# Shaping a minibinder for 3-isopropylmalate dehydratase

The target is 3-isopropylmalate dehydratase from the Terrabacteria group, possibly a single domain of it: MILEGAAVVIRQDNIDTDVLYPGSYLNIADPEQMKPYLFEGLDPSLRDQLGRPTILVVGENFGTGSSREHVPHAMLAWGIRCVLGKSFARIFYRNCINLGLPAIVCPEAVDAAEPGVTVRIDTDTGTVHVGDATFQAVPLPSFMRDMLASGGLVDWARRRLAEAG

The starting binder has 83 residues: MSKLEEIKDYLLEITDLLLDPEWEKMEKKIVKLMKKAAKVVAKDKKDRKKIIKEEKKNLKENGPEAFESFVLHLLVYPKRKNQ

Structure prediction before any mutation:
Amino acid sequence: MILEGAAVVIRQDNIDTDVLYPGSYLNIADPEQMKPYLFEGLDPSLRDQLGRPTILVVGENFGTGSSREHVPHAMLAWGIRCVLGKSFARIFYRNCINLGLPAIVCPEAVDAAEPGVTVRIDTDTGTVHVGDATFQAVPLPSFMRDMLASGGLVDWARRRLAEAG
Amino acid sequence: MSKLEEIKDYLLEITDLLLDPEWEKMEKKIVKLMKKAAKVVAKDKKDRKKIIKEEKKNLKENGPEAFESFVLHLLVYPKRKNQ
């Protein structure tokens, strides 16, 4: 699977889910309605770079704090195709997998990315292109690629159950 | 599908551990999570032990790709066997 988009870069480490999506709007169920609140406590002007296919480029321990599925929901609704990071908080990573948002670790690619640069990720090989530069992430196992293409763990399992019948 | 929802968090933890390049160091933790998920789903202790024996061997032989086999073994094959 090829994931491609313009880089939106957040260099700050240890970004908390509270600054990514405010707790006072957790009652919203429609991801489209969540979009205005993404990055609200961090930097609302980052949303000005969204609306086209995007690779979100982040630092270390991204998505720490409490579990907020609203964050990957809003990211997907904005057209964020993948989060490319140095590392992810476990809760955020699990929410991404659950909802079908790819989260890829490649620290050298993160360091090379500048705002607006085209980033292209081949999940089969783990190859990461940042403009003209090439880096290598760990390739995703086939089951993970299938899960992400299905929209997450639950949708993947439902599809496999239907196919087995 | 209620069984899938009951084990979802165990399965997500297993995927997290399997994506670590050093997942082999976490094998005991992965197997413990597999046992927890199987305890929720399996009909009896005999089937649970058989599932874990087979899927632990599969994990050692195939690494992270064994995840799909484990999930299907828990969710699909017991249902098909009962029909």
């Amino acid at each position: 699977m090829i994931l491609e988009g313009a880089a939106v870069v957040i260099r700050q480490d240890n970004i908390d889910t509270d600054v990514l999506y405010p707790g006072s709007y957790l009652n919203i169920a429609d991801p489209e309605q969540m979009k205005p609140y993404l990055f609200e406590g961090l930097d609302p002007s980052l949303r000005d770079q969204l609306g086209r296919p995007t690779i979100l480029v982040v630092g270390e321990n991204f998505g720490t704090g409490s579990s907020r599925e609203h964050v990957p929901h809003a990211m997907l609704a904005w057209g964020i195709r993948c989060v490319l990071g140095k590392s992810f908080a476990r809760i955020f990573y699990r929410n991404c997998i659950n909802l079908g948002l790819p989260a890829i670790v490649c620290p050298e690619a993160v360091d090379a990315a500048e705002p607006g640069v085209t980033v292209r990720i081949d999940t089969d090989t783990g190859t990461v292109h940042v403009g003209d530069a090439t880096f290598q992430a760990v390739p995703l196992p086939s089951f993970m690629r299938d899960m992400l293409a299905s929209g997450g763990l639950v949708d993947w399992a439902r599809r496999r159950l239907a196919e087995a019948g | 599908m209620s069984k899938l929802e009951e084990i979802k968090d165990y399965l997500l933890e297993i995927t997290d551990l399997l994506l670590d390049p050093e997942w082999e160091k976490m094998e005991k933790k992965i197997v413990k999570l597999m046992k927890k998920a199987a305890k929720v789903v399996a009909k009896d202790k005999k089937d649970r032990k058989k599932i874990i024996k087979e899927e632990k061997k599969n994990l050692k032989e195939n690494g992270p790709e064994a995840f799909e086999s484990f999930v299907l073994h828990l969710l699909v094959y017991p249902k098909r066997k009962n029909q």

The target site is mostly helical. It offers nonpolar surface at Tyr93, Ile97, Phe143, Met144, Met147, Leu153 and Trp156, and positive charge at Arg90, Arg94 and Arg160. The binder meets it mainly with helices 1 and 4. Below, residues numbered 90 or higher are the target's, and all others are the binder's.

All structures and binding effects here are computed estimates, untested by experiment.

## 1. Position 17

What does valine in place of Leu17 do in helix 1?

Prediction: Computed affinity is essentially unchanged, and leucine stays. Leu17 only grazes the target's Arg90 and valine makes no lasting contact, so this position seems to contribute little.

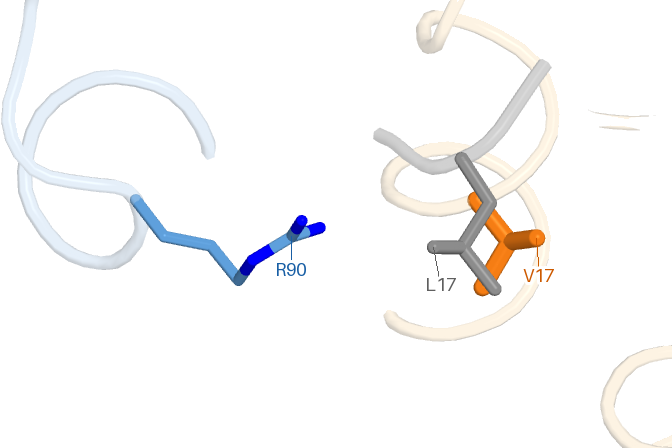
Valine (orange, new) in place of Leu17 (gray, old), with the target's Arg90 (blue). The close-ups each come from a single predicted structure, whose polar contacts are dashed; the text goes by what most predictions agree on, which may be fewer bonds.

## 2. Position 16

Does glutamate in place of Asp16 matter?

Prediction: The calculation favors it, making this variant the running best. Aspartate forms a salt bridge with the target's Arg90 and touches Tyr93. Glutamate lies against both and bridges to Arg94. Its longer reach may help, as may its greater preference for helices.

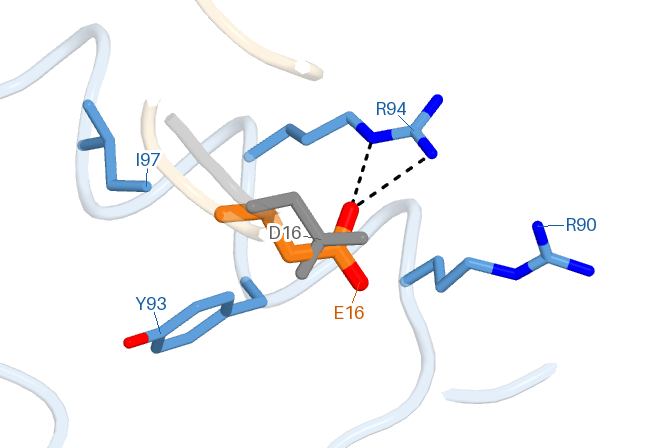
Glutamate in place of Asp16, with target residues Arg90, Tyr93, Arg94 and Ile97.

## 3. Position 13

How does leucine in place of Glu13 fare?

Prediction: Predicted binding is weaker, so glutamate remains. Both side chains rest against the target's Arg94 from helix 1, but leucine cannot form glutamate's salt bridge. The missing charge is the likely cost.

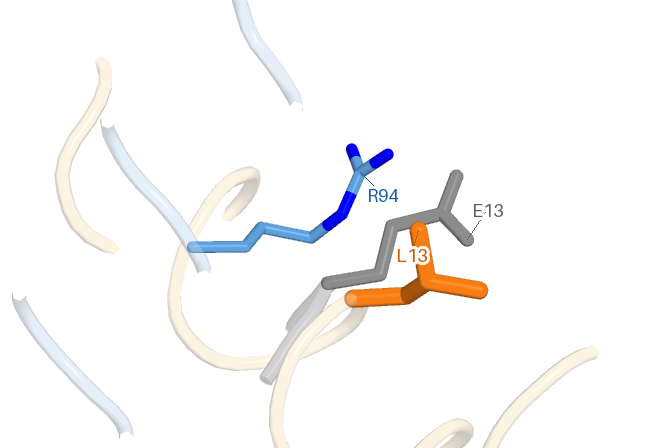
Leucine in place of Glu13, with the target's Arg94.

## 4. Positions 12 and 16

What follows from arginine in place of Leu12 together with proline in place of Glu16?

Prediction: The calculation strongly disfavors the pair, and neither is kept. Leu12 nestles among the target's Arg94, Ile97, Asn98 and Leu153, while Glu16 pairs with Arg94. The variant cannot be placed reliably, so its contacts are unknown. Arginine may bring unwelcome charge and proline may disrupt helix 1, but their effects cannot be separated.

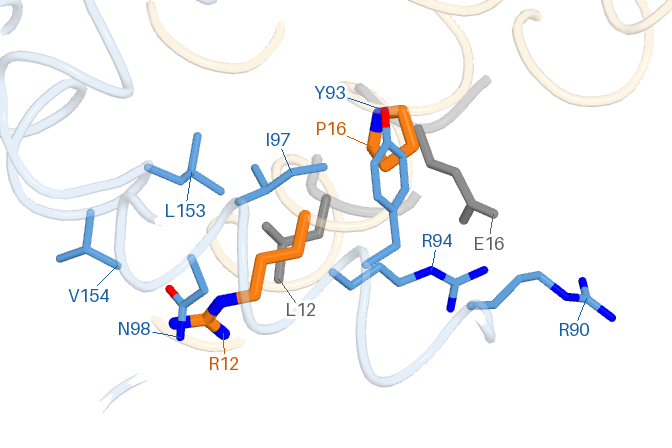
Arginine in place of Leu12 and proline in place of Glu16, overlaid on the earlier pose, with target residues including Arg90, Arg94, Ile97 and Leu153.

## 5. Positions 13 and 68

What about glutamine in place of Glu13, plus alanine in place of Glu68?

Prediction: Predicted affinity decreases sharply, and both glutamates stay. Glu13 forms a salt bridge with the target's Arg94, as Glu68 does with Arg160 from helix 4. No dependable bound arrangement emerges for the variant. Removing charge pairing from both helices is a plausible cause.

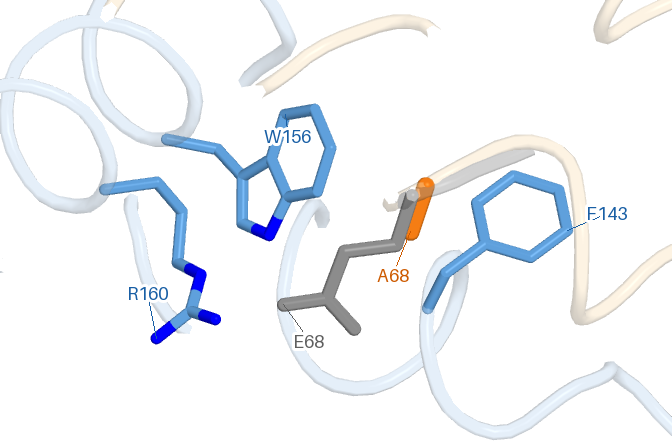
Alanine in place of Glu68, overlaid on the earlier pose, with target residues Phe143, Trp156 and Arg160.

## 6. Position 15

How does the site respond to isoleucine in place of Thr15?

Prediction: Predicted binding is stronger, and isoleucine joins the running best. Threonine touches the target's Ile97 and Phe143 from helix 1; isoleucine keeps these and reaches Met147. This greasy patch probably prefers hydrocarbon to a hydroxyl group.

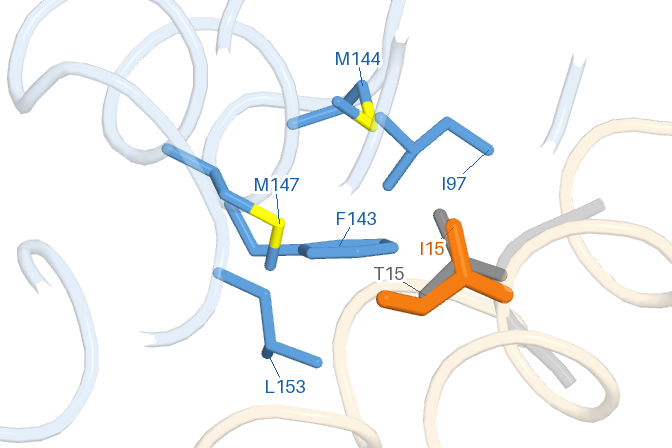
Isoleucine in place of Thr15, with target residues including Ile97, Phe143 and Met147.

## 7. Position 16

What happens with alanine in place of Glu16?

Prediction: The calculation has no clear preference, so glutamate stays. Alanine still touches the target's Arg90 and Tyr93 but lacks the salt bridges that glutamate now makes with Arg90 and Arg94. Glutamate's earlier advantage over aspartate may therefore reflect packing or helix stability more than charge.

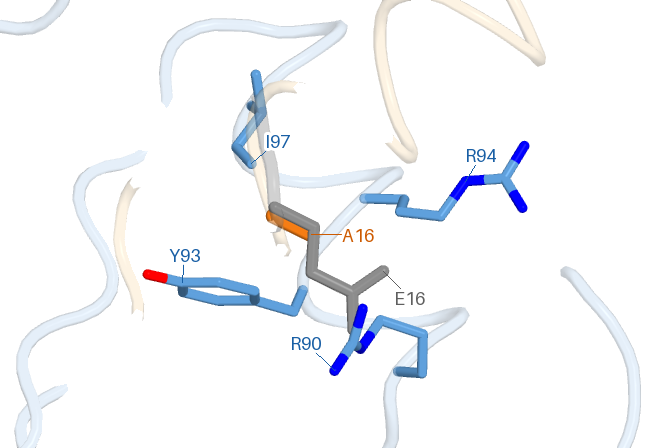
Alanine in place of Glu16, with target residues Arg90, Tyr93, Arg94 and Ile97.

## 8. Position 5

Does methionine in place of Glu5 change anything?

Prediction: Predicted affinity increases, and methionine is carried forward. Either residue, early in helix 1, only brushes the target's Val154, although the binder's Lys8 now meets Asn98. A nonpolar neighbor may suit Val154, but the contacts offer no firm explanation.

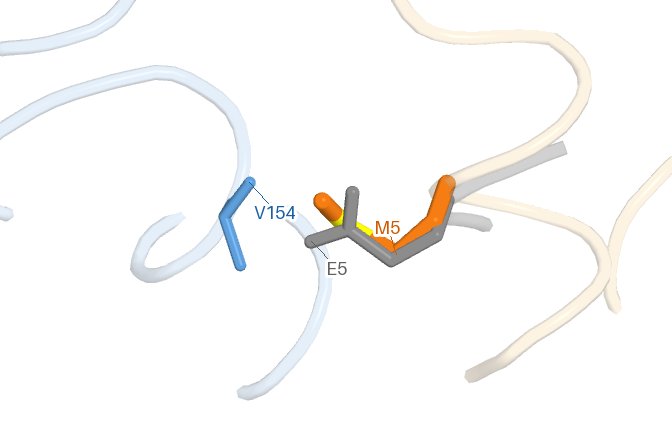
Methionine in place of Glu5, with the target's Val154.

## 9. Positions 19 and 72

What comes of aspartate in place of Leu19 and tryptophan in place of Leu72?

Prediction: Predicted binding is much weaker, and both leucines remain. In helix 1, Leu19 covers the target's Tyr93, Pro141 and Met144; aspartate keeps only Tyr93, adding a hydrogen bond to it. In helix 4, tryptophan loses leucine's contact with Arg160. Either loss of packing could contribute.

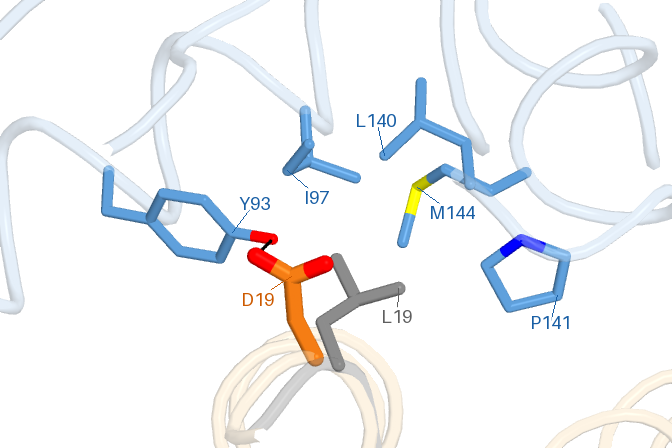
Aspartate in place of Leu19, with target residues including Tyr93, Pro141 and Met144.

## 10. Positions 50 and 78

What is the effect of glutamate in place of Lys50 with alanine in place of Pro78?

Prediction: The pair is favored by the calculation and enters the running best. Neither position holds a target contact before or after, so contacts do not explain the result. Glutamate in helix 3 might suit the positive site by shifting overall charge, or alanine might steady helix 4.

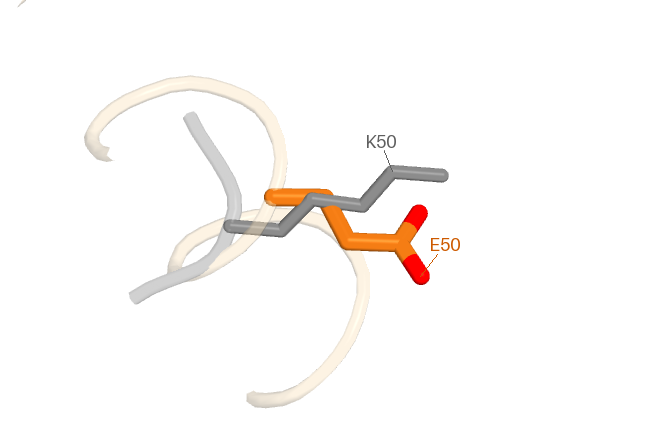
Glutamate in place of Lys50, with no target residue near enough to show.

## 11. Positions 19 and 65

How does aspartate in place of Leu19 fare alongside aspartate in place of Glu65?

Prediction: Predicted affinity decreases, and the variant is set aside. Asp19 hydrogen-bonds to the target's Tyr93 and retains Met144 but loses Pro141. Glu65, in helix 4, hydrogen-bonds to the Ser142 side chain and the backbone of Ser142 and Phe143, whereas the shorter aspartate only skims them. Reach may matter here, though neither replacement is tested alone.

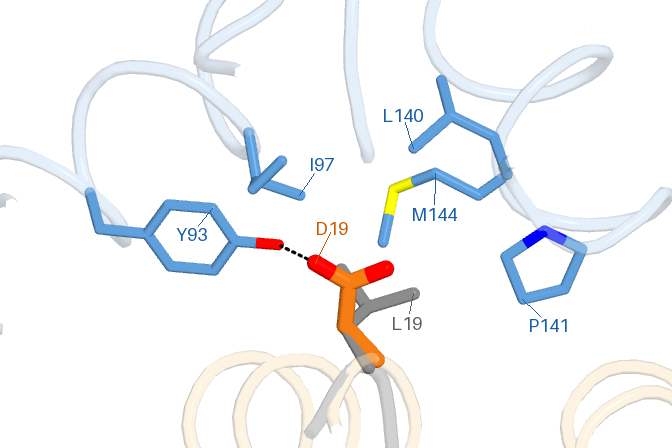
Aspartate in place of Leu19, with target residues including Tyr93, Pro141 and Met144.

## 12. Position 64

What does glutamine in place of Pro64 do in helix 4?

Prediction: Computed binding holds about level, and proline stays. Both residues lean on the target's Pro141, suggesting that this contact does not require the binder's proline ring.

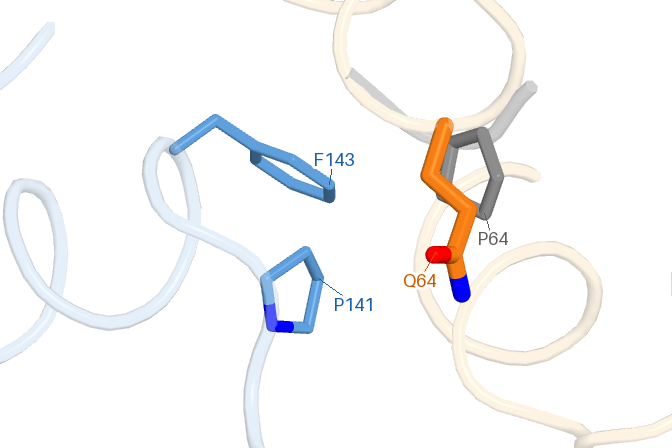
Glutamine in place of Pro64, with target residues Pro141 and Phe143.

## 13. Position 72

How does the site receive arginine in place of Leu72?

Prediction: The calculation disfavors it, so leucine is retained. Leucine lies against the target's Arg160, while arginine finds no stable partner. Lost packing and repulsion between like charges are both plausible reasons.

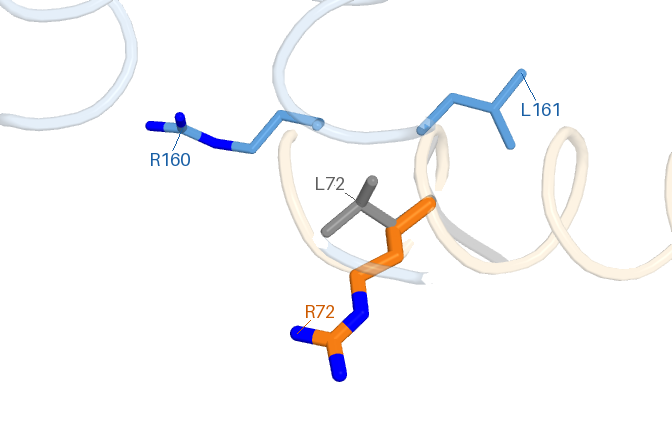
Arginine in place of Leu72, with target residues Arg160 and Leu161.

## 14. Position 15

Does valine in place of Ile15 make a difference?

Prediction: Predicted affinity scarcely moves, and isoleucine stays. In the running best, isoleucine touches the target's Ile97 and Met147; valine touches Ile97 and Phe143. Valine resembles threonine in shape, so nonpolar character appears more important here than length.

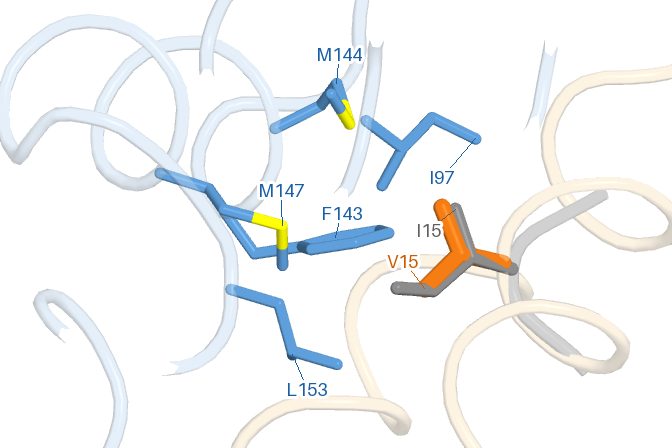
Valine in place of Ile15, with target residues including Ile97, Phe143 and Met147.

## 15. Position 64

What about leucine in place of Pro64?

Prediction: Predicted binding is weaker, and proline remains. Leucine keeps the target's Pro141 and adds Phe143, but the binder's Glu16, Leu19 and Pro21 lose contact with Tyr93, Pro141 and Val138, respectively. Since glutamine is tolerated, leucine's branched, nonpolar bulk may be shifting how the binder sits.

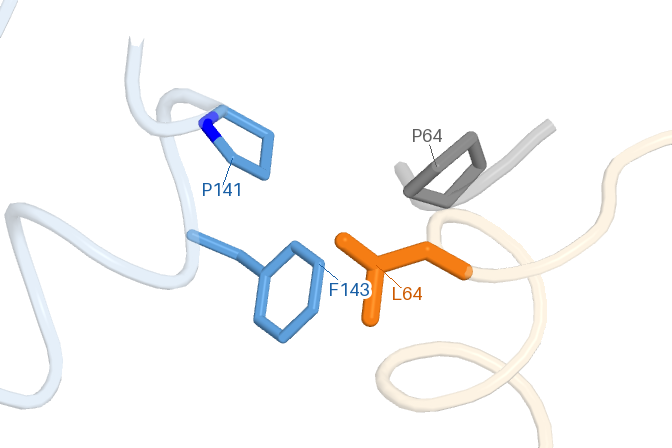
Leucine in place of Pro64, with target residues Pro141 and Phe143.

## 16. Position 72

What follows from isoleucine in place of Leu72?

Prediction: The calculation finds them comparable, leaving the running best unchanged. Isoleucine preserves the contact with the target's Arg160 that tryptophan and arginine lose, suggesting that a medium-sized aliphatic side chain fits here.

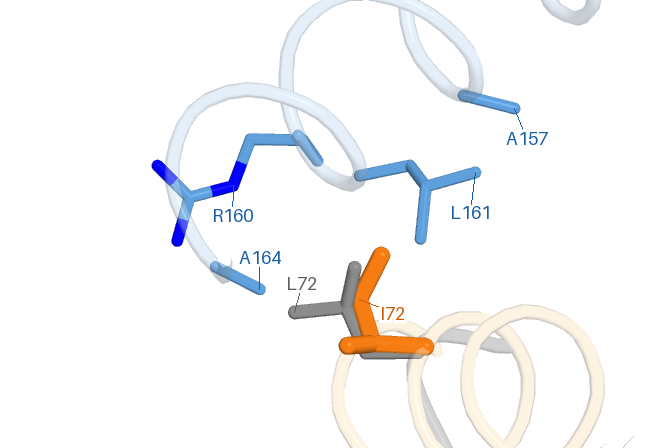
Isoleucine in place of Leu72, with target residues Ala157, Arg160, Leu161 and Ala164.

## 17. Position 65

What happens with arginine in place of Glu65?

Prediction: Predicted affinity decreases greatly, so glutamate stays. Arginine gives up the contact with the target's Pro141 and the hydrogen bonds to Ser142 and Phe143. A carboxylate can accept hydrogen bonds from backbone amides at the start of a helix, a role that arginine, a donor, is unlikely to fill.

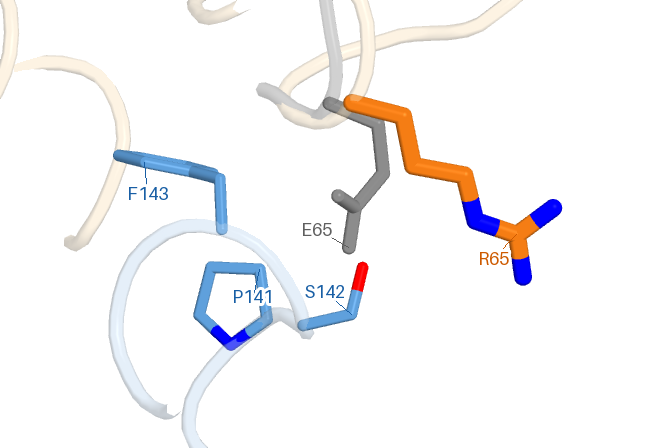
Arginine in place of Glu65, with target residues Pro141, Ser142 and Phe143.

## The resulting design

The overall best design is: MSKLMEIKDYLLEIIELLLDPEWEKMEKKIVKLMKKAAKVVAKDKKDRKEIIKEEKKNLKENGPEAFESFVLHLLVYAKRKNQ

It carries the replacements Met5, Ile15, Glu16, Glu50 and Ala78. Its predicted binding is far stronger than that of the starting binder, and its interface is modeled with confidence.

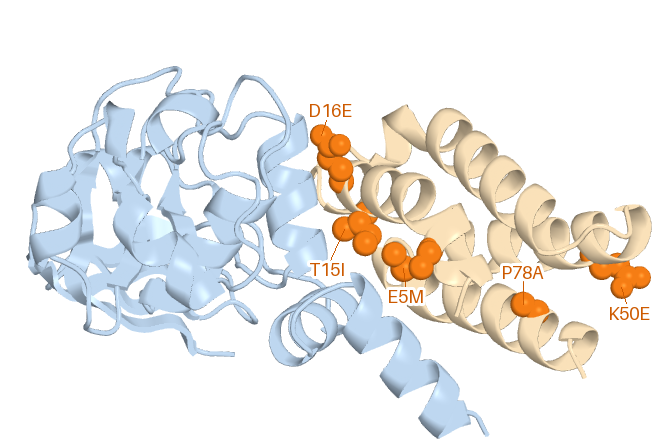
The final complex, with the target pale blue, the binder pale orange and the replaced side chains as orange spheres.

## What this target wants

On binder helix 1, the predictions favor nonpolar side chains facing the target's Tyr93, Ile97, Met144 and Met147. Isoleucine or valine serves at 15, flanked by Leu12 and Leu19, although the evidence for those leucines comes only from paired replacements. Methionine is preferred to glutamate at 5, and glutamate to leucine at 13, beside the target's Arg94. At 16, glutamate is favored over aspartate, and alanine does about as well.

On helix 4, the predictions favor Glu65 reaching the target's Ser142 and Phe143, and leucine or isoleucine at 72 against Arg160. The best design also retains Glu68, paired with Arg160, and the unvaried Phe67 and Val71 against Trp156.

The calculations argue against arginine at 65 or 72 and leucine at 64. Less directly, they discourage charge at 12 or 19, proline at 16, a shorter acid at 65, loss of the acid at 68 and tryptophan at 72.